How do you grip a greasy surface ringed with positive charge? On this transposase from Alphaproteobacteria, the site is a set of helices where nonpolar side chains lie among arginines and a lysine. A binder has to cover the oily part without cutting those charges off from water or an acidic partner.

Target sequence: MLRRLLAQRLAQIERQVARVEATMHALVASDAEPVARLDILVSIPGISIASATALLADMPELGAITGKEAAALAGLAPMSRQSGQWQGQERIQGGRRAVRQALFMPTLCAIQHKSAARAKFEDLVQAGKPRKVAVTAVMRKLIVLANALLRDRLKWAPEPA

The starting design is a 94-residue minibinder that meets the site with its second and third helices: SDFEELQEKFEKALEKLKKLYEDDDDDDDDDNEDAKEEVLAEIFFSLLDAIDGFSPKAKQQVFQIFYSAVVRMPVGFEGIEEKLEEALEIIEDQ

Computed backbone of the complex, before any changes:
């Protein structure tokens, strides 16, 4: 019991340390851009400084890839894997997980508001999709939007009426 | 009756969440963290339905408290429970 509790806390600390280290590496590699990239992400409604920092730390390639690649790297499409696994895949799942975790609260905030995200969520649920699938679809749109804004170096703006 | 229904949903969800924190093993617990998020999403949707008729200010207050609970996910169950109980108190007073 004591060894298990210590291992749980170590794993939690290791995840936090890995996130901080990745943030530092992204900032060093990105020199003059880190503040500008952070400002772009925070401009998206529902994305806090903490969420934006985590996204840049856990997906430093964001803005330099396609929207499909961003969604795939965030783990927002199901992947079959269950047989013949080795410990090396743990790191891949952790990366997708960290990005998905960073998107969780922004996705709920987007659904909360009267928005295109809420309309999309409601359309999917009305079409018979589970709420988990609808949340994932909104989350996917959010990372695709973040990628496009970083690529184009644009802050978010509401669509004209 | 609507408040009692919401309170019952919260009690069940908090019980699920408490068990997930108690059963939190150290190895390959990505499924456990996903389950915690799923329970919090259930609570979110219960709130969204229950407070639909509230003023915009009251809705914002309730959701701010809910988001404070979400931020406490890596800290532990008790912080989440406190915030969700605070949210129920505000809803009851409406």
């Amino acid at each position: 019991m004591l060894r298990r509790l210590l291992a749980q806390r170590l794993a939690q600390i290791e995840r936090q340390v890995a996130r901080v280290e990745a943030t530092m590496h992204a900032l060093v590699a990105s020199d003059a851009e880190p503040v500008a990239r952070l400002d772009i992400l925070v401009s998206i409604p529902g994305i806090s400084i903490a969420s934006a920092t985590a996204l840049l730390a856990d997906m430093p390639e964001l803005g330099a890839i396609t929207g499909k690649e961003a969604a795939a790297l965030a783990g927002l499409a199901p992947m079959s894997r269950q047989s013949g696994q080795w410990q090396g895949q743990e790191r891949i799942q952790g990366g997708r997980r960290a990005v998905r975790q960073a998107l969780f609260m922004p996705t709920l905030c987007a659904i909360q508001h009267k928005s295109a995200a809420r309309a999309k969520f409601e359309d999917l649920v009305q079409a018979g999709k589970p709420r988990k699938v609808a949340v994932t679809a909104v989350m996917r749109k959010l990372i695709v939007l973040a990628n496009a804004l970083l690529r184009d170096r644009l802050k978010w703006a509401p669509e004209p009426a | 009756s609507d408040f009692e229904e919401l309170q019952e949903k919260f009690e069940k969800a908090l019980e699920k969440l408490k068990k997930l924190y108690e059963d939190d093993d150290d190895d390959d617990d990505d499924d456990n963290e996903d389950a915690k998020e799923e329970v919090l999403a259930e609570i979110f949707f219960s709130l969204l339905d229950a407070i639909d008729g509230f003023s915009p200010k009251a809705k914002q207050q309730v959701f701010q408290i809910f988001y404070s609970a979400v931020v406490r996910m890596p800290v532990g169950f008790e912080g989440i429970e406190e915030k969700l109980e605070e949210a129920l108190e505000i809803i009851e007073d409406q």

Every structure and outcome here is computed, not measured. Each variant is ranked on predicted binding against the working design, meaning the best one so far.

## Variant 1: position 38

Problem: In helix 2, binder E38 only grazes target K132. What comes of E to D at position 38?

Solution: The variant ranks better and becomes the working design. D38 forms a salt bridge with K132, and the binder shifts, pairing its D52 with target R118. The shorter acid probably places its charge more suitably.

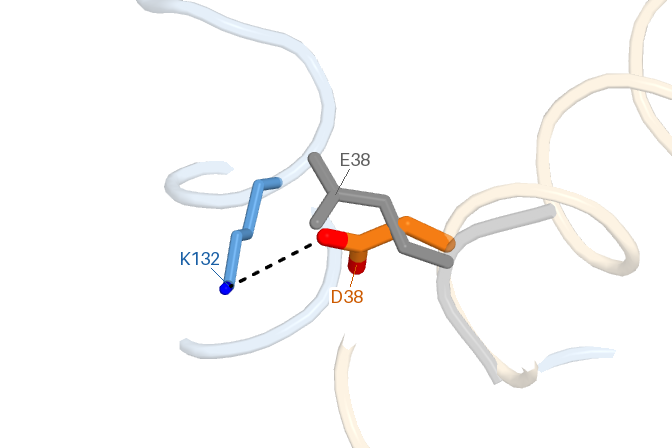
E to D at position 38, with the old side chain gray, the new one orange and target K132 blue. These views use one predicted model apiece and draw its polar contacts as dashes; a bond that most other predictions lack is treated as absent in the text.

## Variant 2: positions 34 and 44

Problem: Binder D34 pairs with target R97, while F44, further along helix 2, rests against target L108, I111 and Q112. How do D to E at position 34 and F to H at position 44 fare together?

Solution: They rank far worse, and no reliable binding arrangement emerges. Polar histidine may suit that oily patch poorly, though either mutation could be responsible.

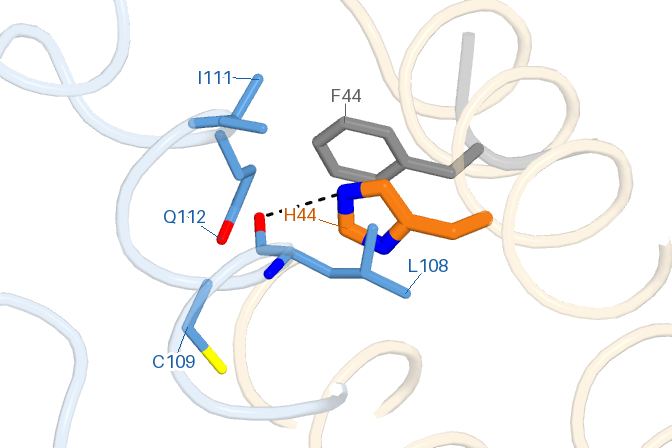
F to H at position 44, near target L108, C109, I111 and Q112.

## Variant 3: position 44

Problem: Facing the same target residues, what does F to L at position 44 do alone?

Solution: This too ranks far worse, leaving the binder's placement uncertain. Being nonpolar is apparently not enough here.

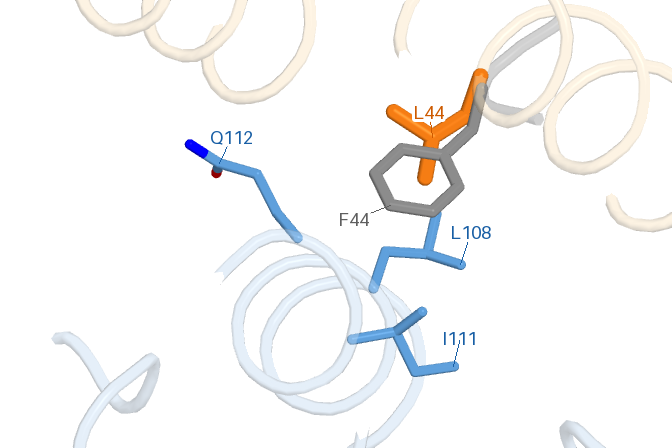
F to L at position 44, overlaid on the earlier pose beside target L108, I111 and Q112.

## Variant 4: position 48

Problem: Binder L48, in helix 2, leans on target R118. What follows from L to S at position 48?

Solution: The ranking is worse. Serine finds no lasting contact, the D52 salt bridge disappears, and binder F44 leaves target I111. Leucine's bulk may help seat the helix.

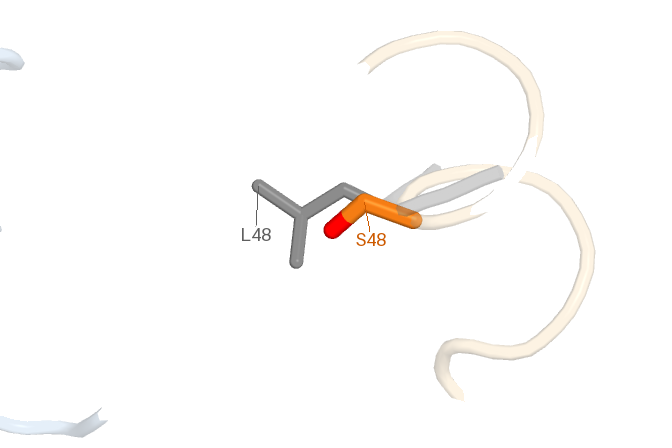
L to S at position 48, with the old binder overlaid on the new pose and no target residue close enough to draw.

## Variant 5: position 48

Problem: What about L to F at position 48, again replacing the leucine against target R118?

Solution: Phenylalanine also ranks worse. It still touches R118, and new salt bridges form elsewhere, but the same D52 and F44 contacts go. Shape seems to matter beyond bulk.

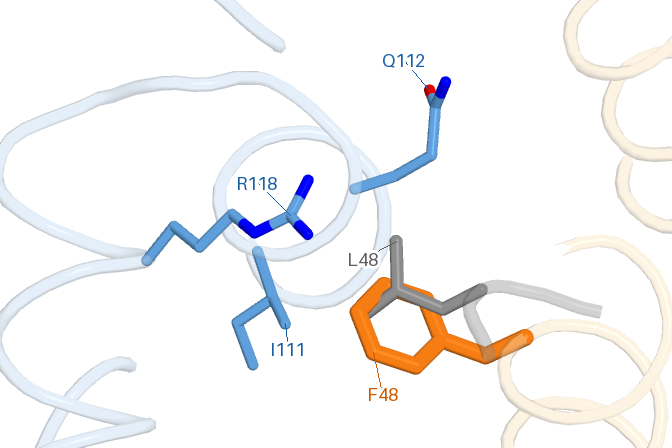
L to F at position 48, near target I111, Q112 and R118.

## Variant 6: position 63

Problem: In helix 3, binder F63 lies against target Q112. How does F to Y at position 63 compare?

Solution: One added hydroxyl makes it rank far worse. With no dependable pose, contacts cannot explain why, though the longer side chain may not fit.

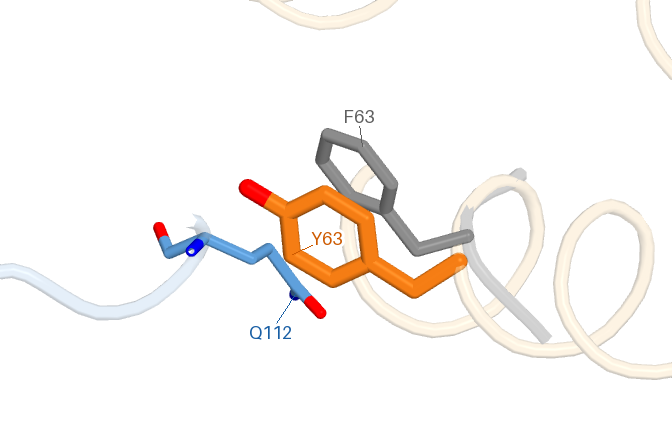
F to Y at position 63, overlaid on the earlier pose beside target Q112.

## Variant 7: position 48

Problem: L to M at position 48 swaps the branched side chain on target R118 for a flexible one. What happens?

Solution: It ranks far worse. The binder moves, and M48 meets target Q112 instead. All three replacements separate binder F44 from target I111, suggesting that leucine supports the neighboring packing.

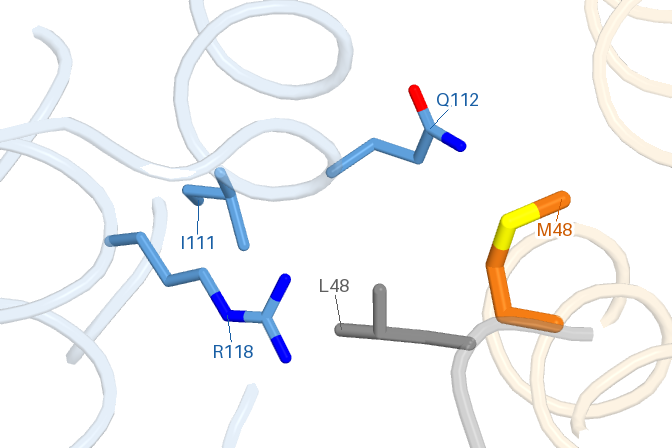
L to M at position 48, near target I111, Q112 and R118.

## Variant 8: positions 34 and 63

Problem: Binder D34 pairs with target R97, and binder F63 touches target Q112. What results from D to Y at position 34 plus F to S at position 63?

Solution: The ranking is about level, so neither is kept. In a shifted pose, Y34 lies against target R100 and S63 hydrogen-bonds to Q112. Gains and losses may cancel, but position 63 apparently can do without a ring in this setting.

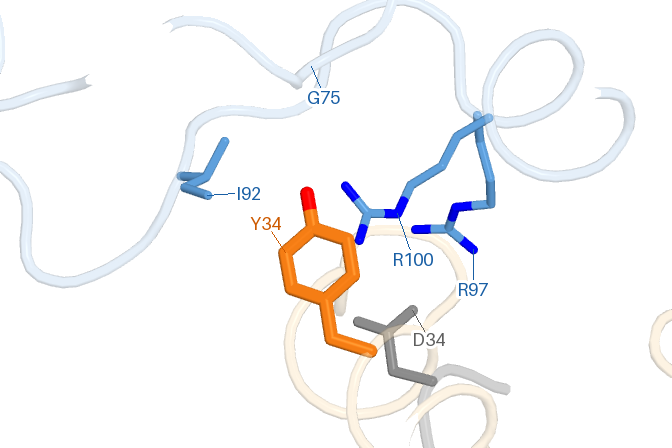
D to Y at position 34, near target G75, I92, R97 and R100.

## Variant 9: position 33

Problem: Binder E33, in helix 2, just brushes target R97 and Q101. Where does E to W at position 33 lead?

Solution: This variant ranks far better, and W33 joins D38 in the working design. Tryptophan settles against Q101 and the pose adjusts, pairing binder E37 with target R100 while giving up the D52 bridge. The broad ring likely supplies packing that glutamate could not.

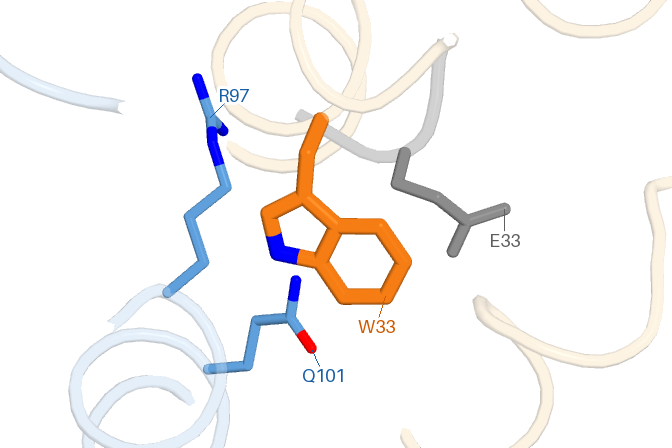
E to W at position 33, beside target R97 and Q101.

## Variant 10: position 67

Problem: Binder Y67, in helix 3, covers target M105, C109 and Q112, and hydrogen-bonds to Q112. What is the effect of Y to D at position 67?

Solution: The result ranks far worse. The binder shifts, and of those partners aspartate reaches only M105. Losing the ring and placing charge beside nonpolar residues probably both cost.

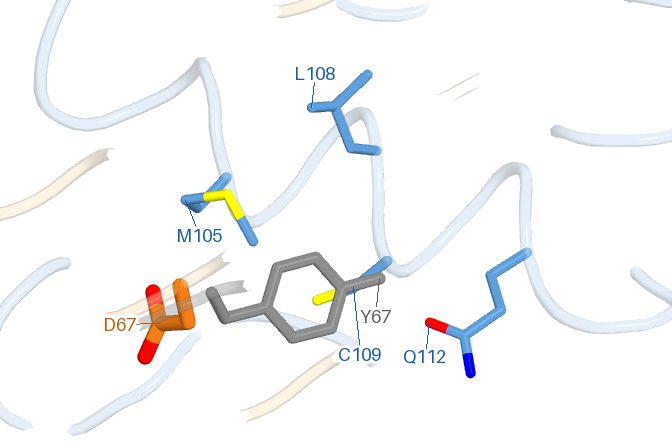
Y to D at position 67, near target M105, L108, C109 and Q112.

## Variant 11: position 70

Problem: Binder V70, also in helix 3, sits on target F104 and M105. How does V to W at position 70 fare?

Solution: It ranks worse. W70 keeps both contacts and adds a hydrogen bond to the backbone of target Q101, but binder E37 loses target R100 and F104. The large ring seems to push the binder out of position.

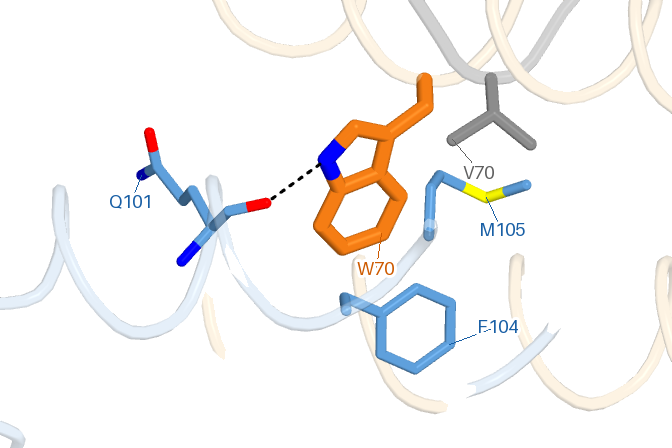
V to W at position 70, beside target Q101, F104 and M105.

## Variant 12: position 67

Problem: Binder Y67 offers both packing and a hydrogen bond to target Q112. What does Y to F at position 67 show?

Solution: Without the hydroxyl, the design ranks worse. F67 contacts target M105, L108, C109 and Q112 but cannot make that bond. Since aspartate brings a larger drop, ring and hydroxyl probably both contribute.

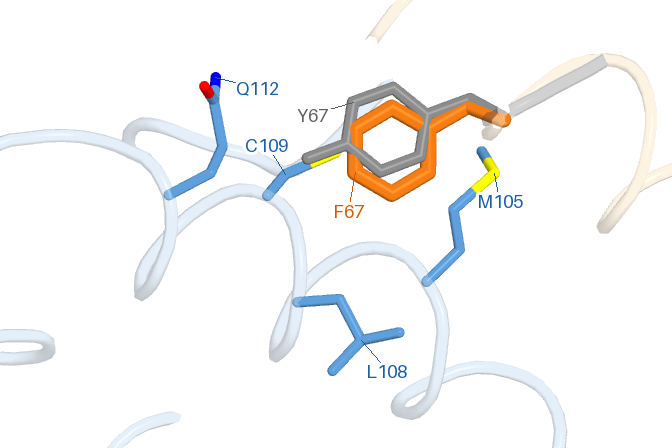
Y to F at position 67, with the old binder overlaid on the new pose beside target M105, L108, C109 and Q112.

## Variant 13: positions 40 and 41

Problem: Binder L40 and A41, in helix 2, both touch target F104. What comes of L to F at position 40 with A to V at position 41?

Solution: The pair ranks better, and both enter the working design. Each still meets F104, and V41 also reaches target V135. Binder D34 and E37 gain contacts with target K132, while binder L48 leaves R118. Fuller packing is a plausible cause, but neither mutation can be credited alone.

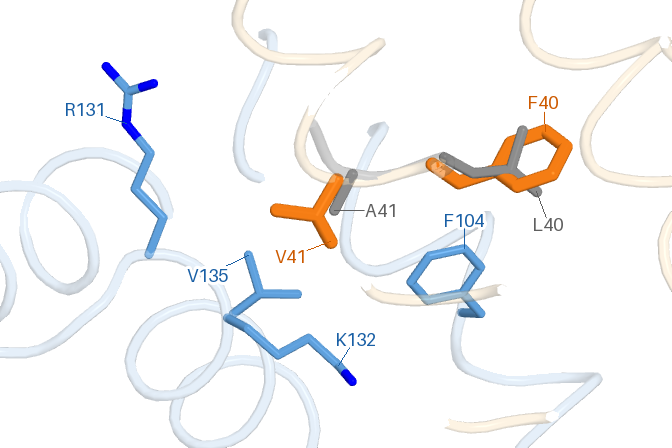
L to F at position 40 and A to V at position 41, with the old binder overlaid on the new pose beside target F104, R131, K132 and V135.

## Variant 14: positions 30 and 44

Problem: Binder D30 hardly reaches target R97, and binder F44 still meets target L108, I111 and Q112. What about D to E at position 30 with F to M at position 44?

Solution: Together they rank far worse. E30 has no stable partner, M44 loses Q112, and binder F45 loses target I111 and V135. The missing ring is the likelier cause, although this variant does not isolate it.

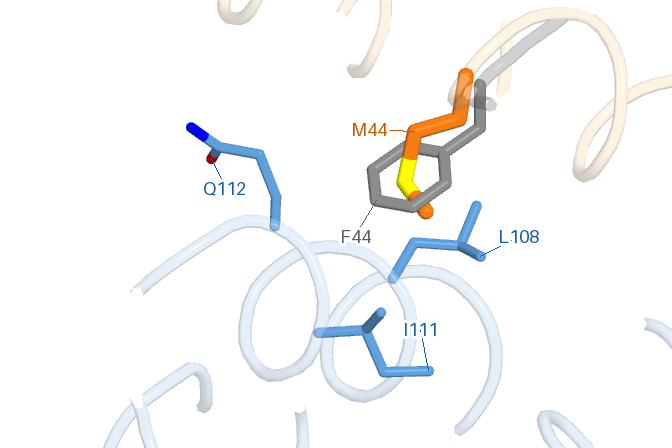
F to M at position 44, beside target L108, I111 and Q112.

## Variant 15: position 44

Problem: At that same patch, how does F to I at position 44 compare?

Solution: Isoleucine ranks far worse. The binder slides, I44 lands on target F104, and binder W33 parts from target Q101. A flat, nonpolar ring appears to hold the helix in register.

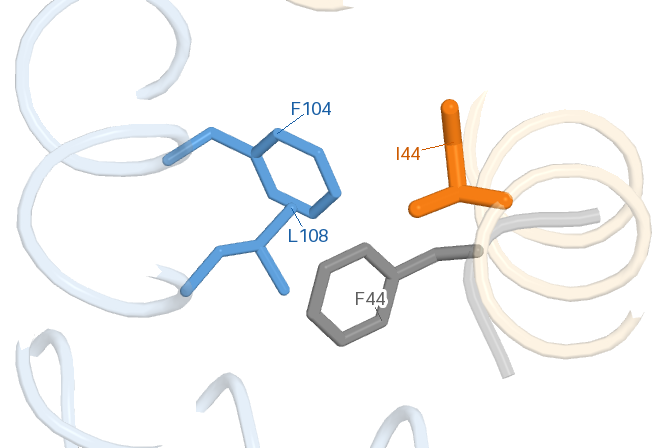
F to I at position 44, with the old binder overlaid on the new pose beside target F104 and L108.

## Variant 16: position 38

Problem: Binder D38 forms a salt bridge with target K132. What happens with D to S at position 38?

Solution: The ranking barely changes, and D38 stays. Serine still touches K132, without the salt bridge. Binder D34 now pairs with that lysine too, so shortness may matter more than charge at position 38.

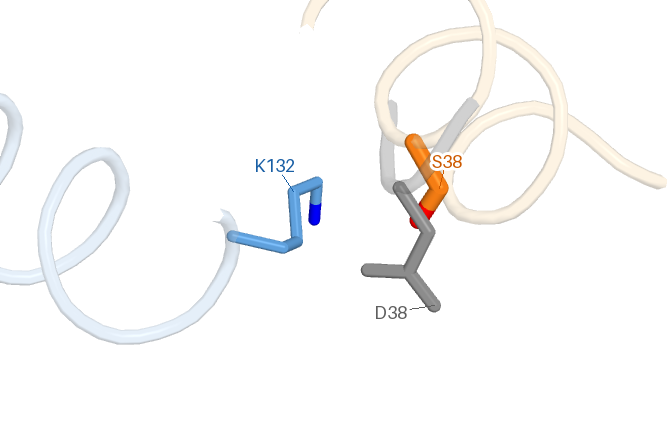
D to S at position 38, beside target K132.

## What this target wants

The best design is variant 13, which ranks far better than the start and has a confidently predicted interface. It carries W33, D38, F40 and V41: SDFEELQEKFEKALEKLKKLYEDDDDDDDDDNWDAKEDVFVEIFFSLLDAIDGFSPKAKQQVFQIFYSAVVRMPVGFEGIEEKLEEALEIIEDQ

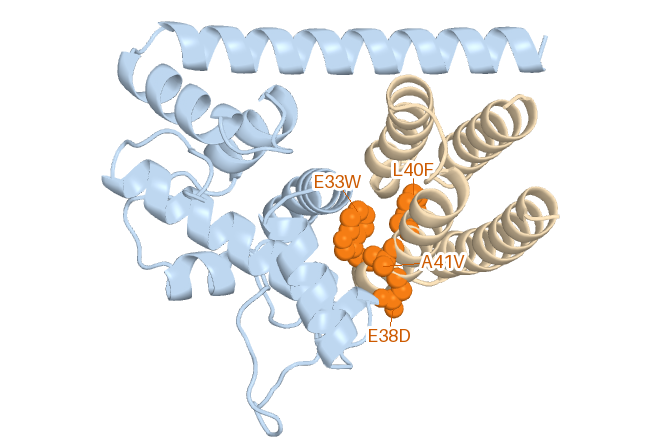
The final complex, with the target pale blue, the binder pale orange and the mutated side chains as orange spheres.

The predictions favor an aromatic core: phenylalanine at binder position 44 against target L108, I111 and Q112, and tyrosine at 67, combining packing with a hydrogen bond to Q112. Binder F45, F66 and V71 also line the modelled interface, though no variant tests them.

Around that core, they favor tryptophan at 33 against target Q101, and phenylalanine at 40 together with valine at 41 over target F104. At the rim, binder acids at 34 and 37 meet target R100 and K132, and a short side chain suits 38.

They disfavor smaller or more polar replacements at 44, losing the ring or hydroxyl at 67, tyrosine at 63, tryptophan in place of valine at 70, and serine, phenylalanine or methionine in place of leucine at 48. Extra contacts seem to improve predicted binding only when the core stays well seated.